Minibinder variants against a bacterial PTS EIIA type-4 domain

An isoleucine at the end of a helix marked this site on the target, a bacterial PTS EIIA type-4 domain-containing protein. The binder had 83 residues. All structures and effects on binding described here came from computational prediction, and none was measured at the bench.

Target sequence: MIGCLILSHGDVAQAYLDAVRQIIGECEHVYAMNCQHLTPKLLYDEIAHLLDSKDLEDGLFIFVSLRGGTCWNVAARIANQYGKVEVLSGINLSIVLSFVSKRDHYRFEEFGEVLLADGMRAISRSKHK

Starting binder: PLDRLREIFEVVKAEAKAEGVEVGLSLSLDPQGKVHIKAVMKDKNGELYTFINTLDANDPAVEQQFAGFARLVVMAVLLDSPN

Predicted structure:
């Protein structure tokens, strides 16, 4: 099964997971991790442990808020080291909802582009034209 | 018990169809009294969505919980769908 890991400083990642569960119920292989008190090495080791100890043979998406921060940099290193790992930054609740509802209908290699498009499409303004 | 949930979903399914969303529902009851729910939806563009939940058939709020779930997942599809 394709899984995802939400990384954040503080409780943001868990809040996303809780919100998704409230909307669509149970979701397997959706993980939340608080990076706030982890060194880059400890964060790397925790993600690597997750990959080694879970049934994520079909791949892992790592969702981070900010591009270029510690979460992003560690996740990018994991993605370079492991074969089926991709990192998305600037995520929103809509990306996580799309992930859970669509992962059974896409191959891992196709899904990153779908998730990116869905997340971008979810950002809108009430005043057009 | 499952018949009542199917009746509730028929109302939601009809509302979804009016918006161009087709819905298939699978319900089962296990020996532990849990209702296993799988909803597969197709929007007007052919995009497929799968939603899974488990509810307690013995919870007095199970009908309300199911109705809430059904409406929320249809709304999630409608909000995602127009591309």
């Amino acid at each position: 099964m394709i899984g995802c890991l939400i990384l954040s400083h503080g409780d943001v990642a868990q809040a996303y997971l809780d919100a998704v569960r409230q909307i669509i119920g149970e979701c397997e292989h959706v993980y939340a991790m608080n990076c706030q008190h982890l060194t880059p090495k400890l964060l790397y080791d925790e993600i690597a442990h997750l990959l080694d100890s879970k049934d994520l043979e079909d791949g892992l998406f790592i969702f981070v808020s900010l591009r270029g921060g510690t979460c992003w940099n560690v996740a990018a290193r994991i993605a370079n080291q492991y074969g089926k790992v991709e990192v998305l930054s600037g995520i929103n609740l809509s990306i996580v909802l799309s992930f859970v509802s669509k992962r059974d209908h896409y191959r891992f290699e196709e899904f990153g582009e779908v998730l990116l498009a869905d997340g971008m499409r979810a950002i809108s303004r009430s005043k057009h034209k | 018990p499952l018949d009542r949930l199917r009746e509730i979903f028929e109302v939601v399914k009809a509302e979804a169809k009016a918006e161009g969303v087709e819905v298939g529902l699978s319900l089962s009851l296990d020996p532990q009294g849990k209702v296993h729910i799988k909803a597969v939806m197709k929007d007007k563009n052919g995009e497929l969505y799968t939603f899974i939940n488990t509810l307690d058939a013995n919870d007095p709020a199970v009908e309300q919980q199911f109705a809430g779930f059904a409406r929320l997942v249809v709304m999630a599809v409608l909000l995602d769908s127009p591309n």

That isoleucine, target I24, lay against F51 from the binder's third strand and F69 and V73 from its second helix. Binder residues 47 to 50 ran past target S101, K102, H105 and Y106, while binder D80 formed salt bridges with target K102 and R121. Each design below mutated the working design, meaning the best binder so far, and was compared with it.

1. I52R, in the third strand, made predicted binding stronger. The isoleucine had only grazed target I24, G25 and E26. The arginine formed a salt bridge with target D104, and its backbone hydrogen-bonded to that of E26. A long, positive side chain probably suited these acidic surroundings, and the mutation was kept.

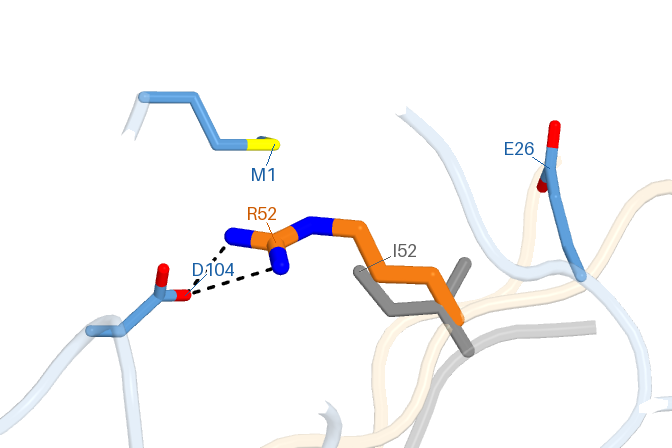
I52R is shown with target M1, E26 and D104, with the old side chain gray, the new one orange and target residues blue. These views use one predicted model apiece and draw its polar contacts as dashes; the text goes by what most predictions agree on, which may be fewer bonds.

2. With V40A, in the second strand, predicted affinity was far lower. The valine had made only glancing contact with target H105, yet the variant could not be placed confidently. The contacts did not explain this, though the valine may have supported the binder's own fold.

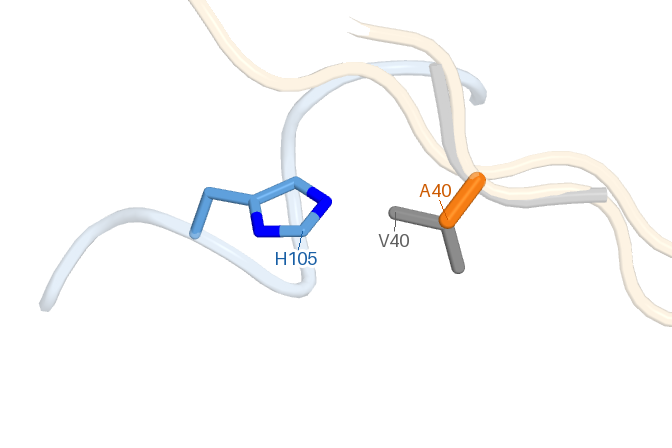
V40A is laid onto the earlier design's pose, beside target H105.

3. F51I and N53H, both in the third strand, gave much weaker predicted binding. F51 had rested against target I24 and S101, whereas N53 had only brushed G25 and E26. No reliable pose emerged. Loss of the broad aromatic ring was a plausible cause, but this design could not separate the two mutations.

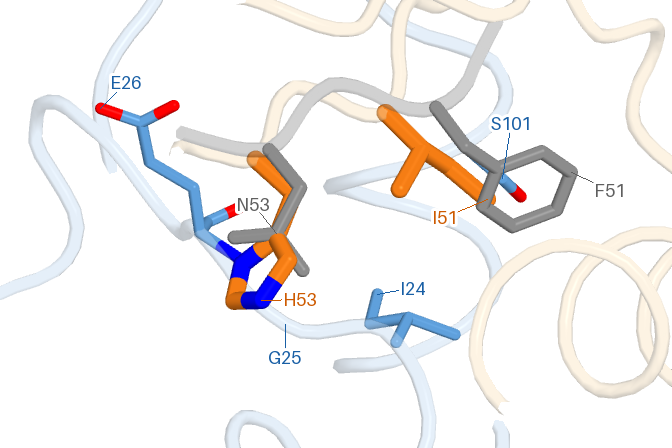
F51I and N53H are overlaid on the earlier pose, with target I24, G25, E26 and S101.

4. L72R, in the second helix, led to higher predicted affinity. In the working design, leucine had scarcely reached target Q22 and I23. Arginine lay against I23 and hydrogen-bonded to the backbone of both, plausibly satisfying carbonyls exposed near the end of the target helix. It joined R52 in the working design.

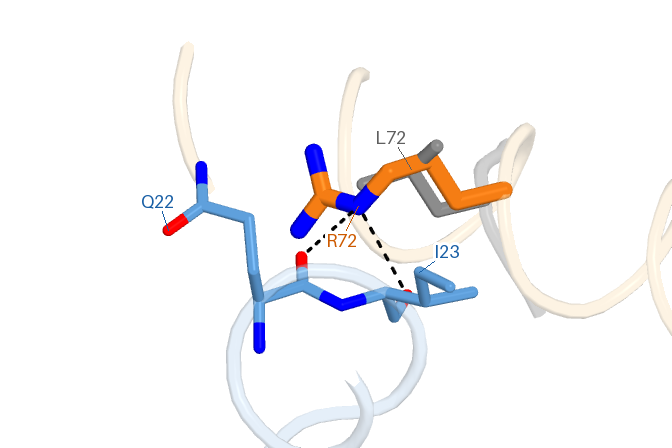
L72R appears with target Q22 and I23.

5. R52H weakened predicted binding. Histidine preserved the backbone hydrogen bond with target E26 but lost the salt bridge to D104. Since histidine is shorter and mostly neutral, this suggested that arginine's reach and charge mattered beyond the backbone pairing. R52 stayed.

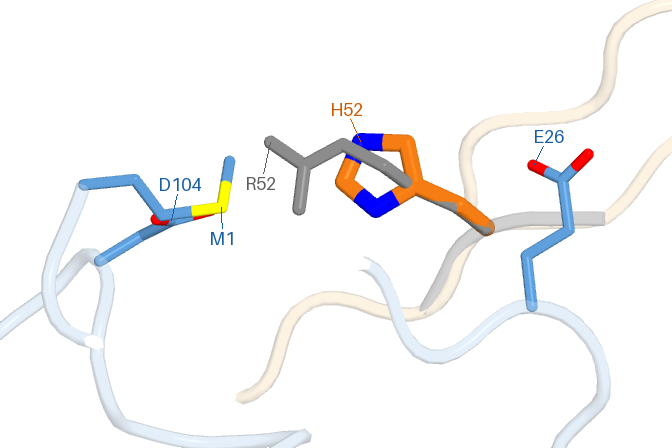
R52H is drawn with target M1, E26 and D104.

6. V73I, in the second helix, left predicted affinity about the same. Both side chains sat against target I24, and the extra carbon brought no evident benefit. The working design retained valine.

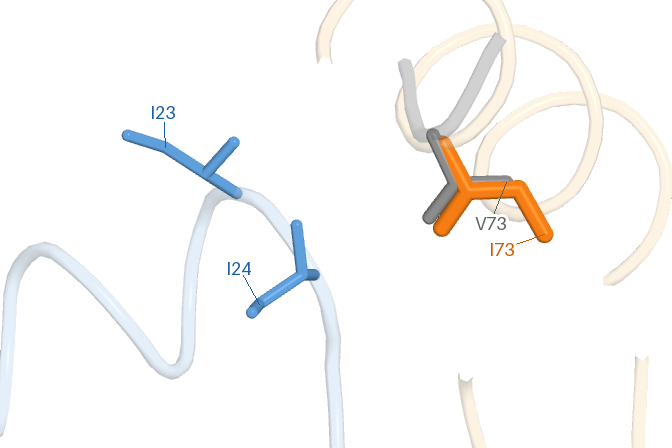
V73I is seen beside target I23 and I24.

7. V73I together with A76V, a turn further along the helix, strengthened predicted binding. Position 73 still met target I24, while the light contact at 76 spread from I24 to include I23. Because V73I alone had been neutral, the gain seemed to come from A76V or the combination, perhaps through a snugger hydrophobic fit. Both were carried forward.

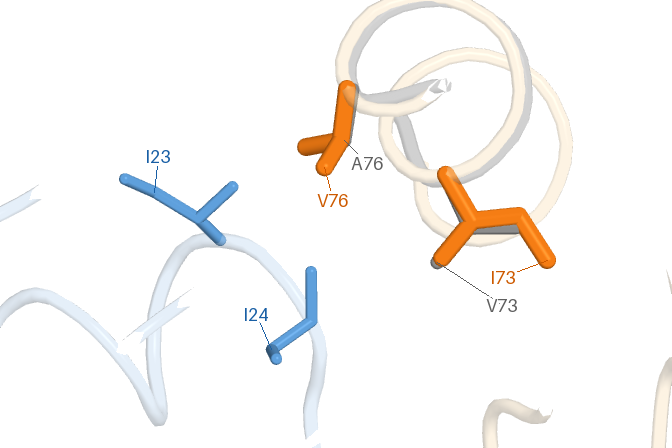
V73I and A76V are shown with target I23 and I24.

8. After Y49L, in the third strand, predicted affinity was lower. Leucine still lay against target S101 and K102, binder E47 gained a salt bridge to K102, and binder D80 gained a hydrogen bond to target S98. The contacts therefore did not account for the decline. Tyrosine's flat ring may have covered the lysine's aliphatic stem better, and it was retained.

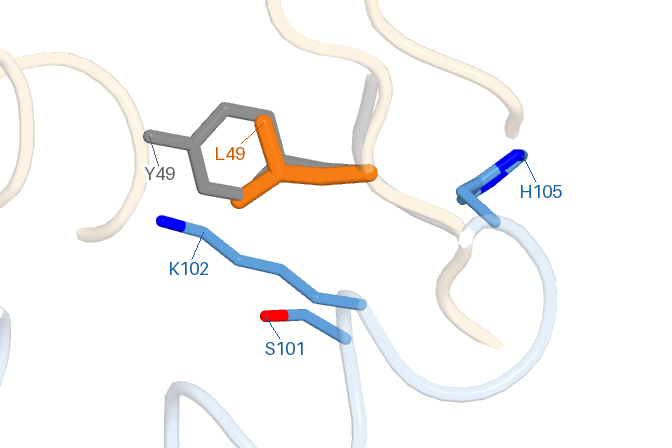
Y49L appears with target S101, K102 and H105.

9. R72L with P82E, in the binder's terminal loop, made predicted binding weaker. Leucine gave up the hydrogen bonds to the backbone of target Q22 and I23. Glutamate lost proline's contact with target R121, although binder N83 now met that residue. Reversing design 4 probably contributed, while the share due to P82E remained unclear. Neither was kept.

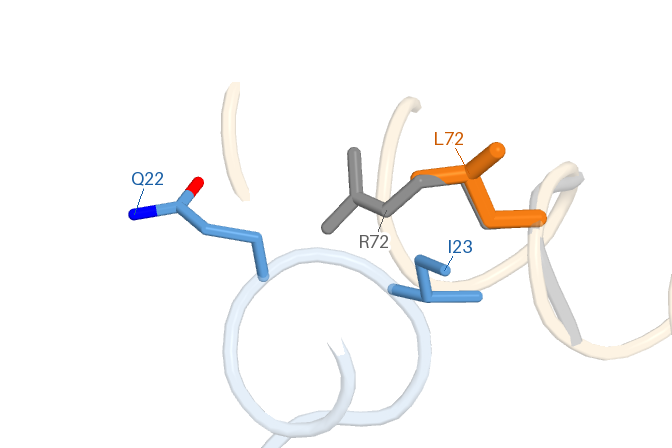
R72L is drawn beside target Q22 and I23.

10. N53L and F69R lowered predicted affinity. Leucine only skimmed target I24 and G25, and arginine still leaned on I24. Binder T50 gained contact with target D104, but R52 lost its backbone hydrogen bond to target E26. A charge beside the hydrophobic patch or a shifted strand could have been responsible, and both mutations were dropped.

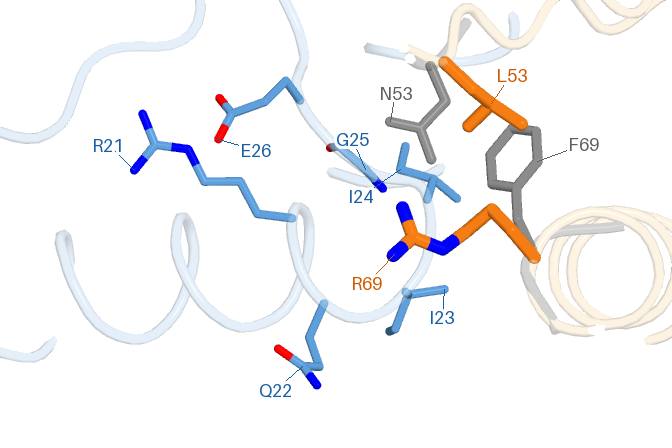
N53L and F69R are shown with target R21, Q22, I23, I24, G25 and E26.

11. With E47D, in the third strand, predicted binding was weaker. Glutamate had lain along target K102 and Y106 and hydrogen-bonded to the tyrosine, whereas aspartate hardly reached Y106. The charge was unchanged, so the shorter side chain was the likely cause. E47 remained.

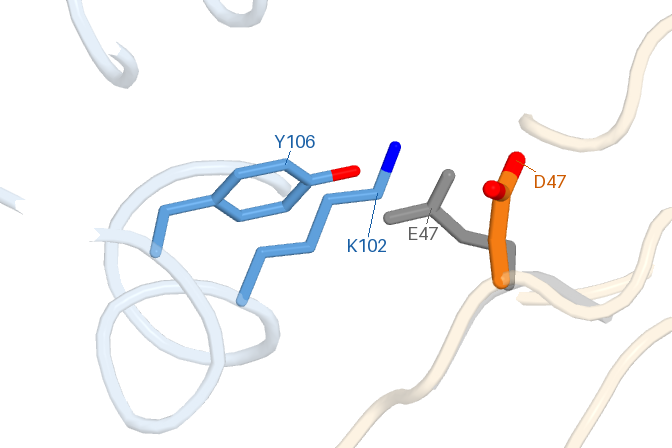
E47D is seen with target K102 and Y106.

12. F69Y made little difference to predicted affinity. The ring stayed against target I24, and the new hydroxyl hydrogen-bonded to that residue's backbone. The bond may only have repaid the cost of taking the hydroxyl out of water. Phenylalanine was retained.

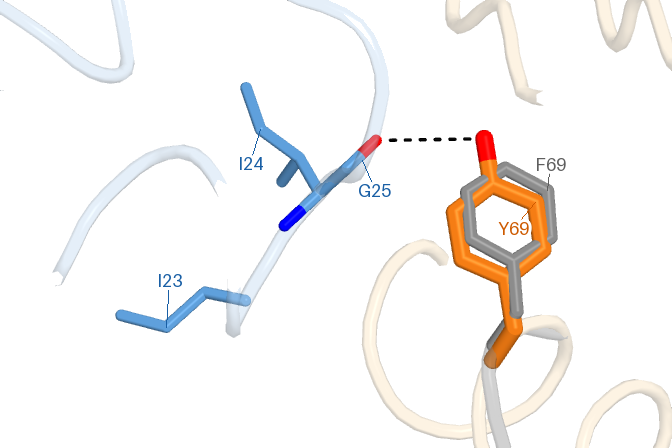
F69Y appears beside target I23, I24 and G25.

13. Y49T and N53D gave far lower predicted affinity. Y49 had covered target S101 and K102, and N53 had lightly met G25 and E26, but the variant had no dependable pose. Threonine may have been too small, and aspartate may have been repelled by target E26. Neither effect was isolated, and neither mutation was kept.

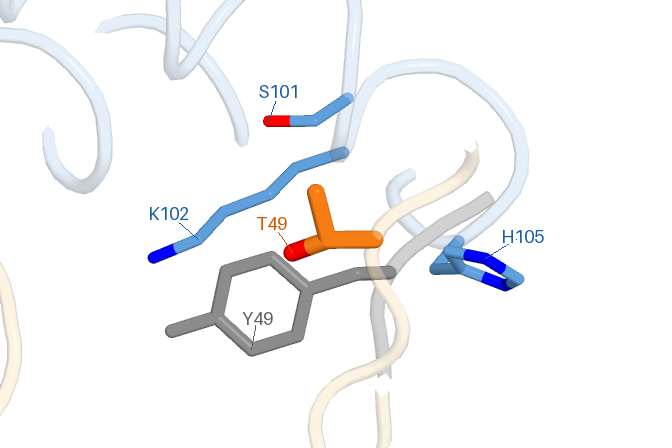
Y49T is drawn with target S101, K102 and H105.

14. F51W combined with F69M weakened predicted binding. Tryptophan exchanged phenylalanine's packing against target I24 and S101 for a hydrogen bond to the I24 backbone, while methionine stayed against I24. Binder N53 also bonded to that backbone and binder E47 paired with target K102, but R52 lost its backbone bond to target E26. The new polar contacts apparently did not make up for these losses, and the pair was set aside.

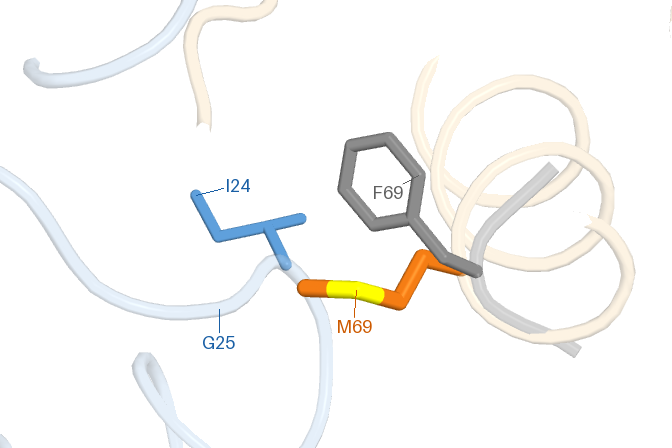
F69M is shown beside target I24 and G25.

15. N53H alone left predicted binding essentially unchanged. Histidine settled against target G25, where asparagine had only brushed the loop, and it was not carried forward. This tolerance pointed to F51I as the likelier problem in design 3, although the working design had changed in between.

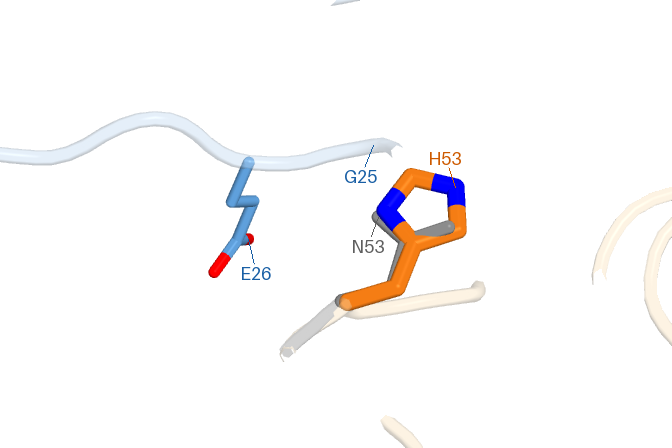
N53H appears with target G25 and E26.

16. L48P, in the third strand, and F69V resulted in lower predicted affinity. Proline maintained contact with target H105, but valine lost most of phenylalanine's contact with I24. Binder R52 lost its backbone bond to target E26, even as binder E47 paired with K102 and binder N53 engaged G25 and the I24 backbone. Proline's poor fit in strands and valine's small size were both plausible causes. Neither was adopted.

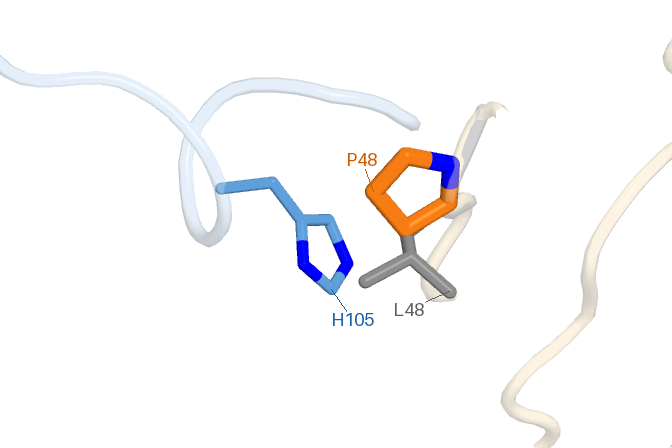
L48P is seen beside target H105.

17. With T54I, further along the third strand, predicted affinity was about the same. Isoleucine made fuller contact with target E26 than threonine had, but nonpolar surface against a charged loop residue probably offered little. Threonine stayed.

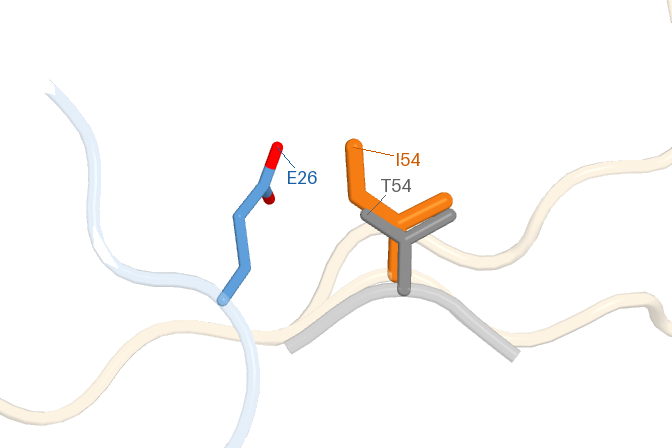
T54I is drawn with target E26.

18. L48H and D80K, the latter in the second helix, had no appreciable effect on predicted binding. Histidine rested on target H105 as leucine had. Lysine gave up the salt bridges to target K102 and R121 but removed the like-charge pairing with D118 and kept the backbone hydrogen bond to R121. It also hydrogen-bonded to target S94 and S98 and lay against L97 and S98, while binder E47 took up a salt bridge with K102. Gains and losses may have cancelled, and the working design stood.

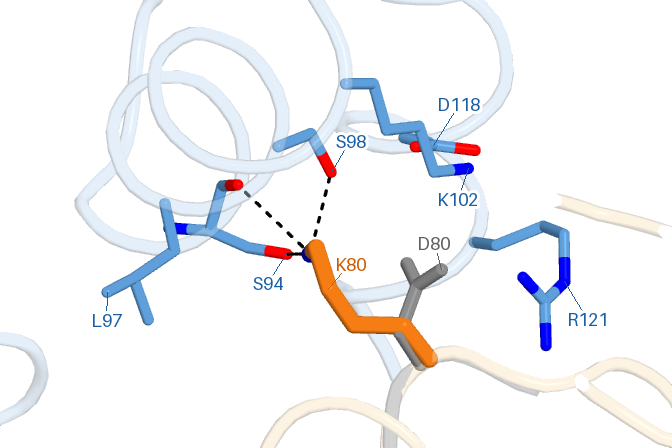
D80K is shown with target S94, L97, S98, K102, D118 and R121.

The best design overall was design 7, carrying I52R, L72R, V73I and A76V. Its predicted binding was far stronger than that of the starting binder, and its interface was modelled with confidence.

Final binder: PLDRLREIFEVVKAEAKAEGVEVGLSLSLDPQGKVHIKAVMKDKNGELYTFRNTLDANDPAVEQQFAGFARRIVMVVLLDSPN

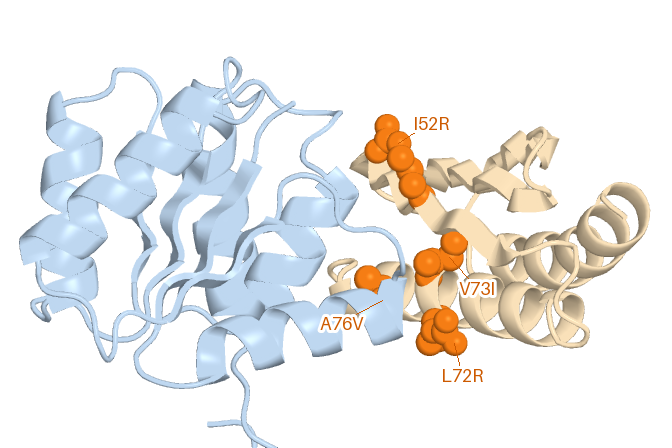
The final complex is shown with the target pale blue, the binder pale orange and the side chains that differ from the start as orange spheres.

The predictions favored a hydrophobic cradle around target I23 and I24, built from phenylalanine at binder position 51, phenylalanine or tyrosine at 69, and branched aliphatic residues at 73 and 76. Beside it they favored arginine at 52, reaching target D104, and at 72, bonding to the backbone of target Q22 and I23. The third strand was held by backbone hydrogen bonds from T50 to target S101 and from R52 to target E26. It fared best with tyrosine at 49 over target S101 and K102, and with glutamate at 47, long enough to reach target Y106.

There was latitude for histidine at binder position 53, isoleucine at 54, and the pairing of H48 with K80. The predictions argued against shortening binder V40, E47, Y49 or R52. Less directly, since the evidence came from paired mutations, they also argued against replacing F51 or disturbing the strand's backbone bond to target E26.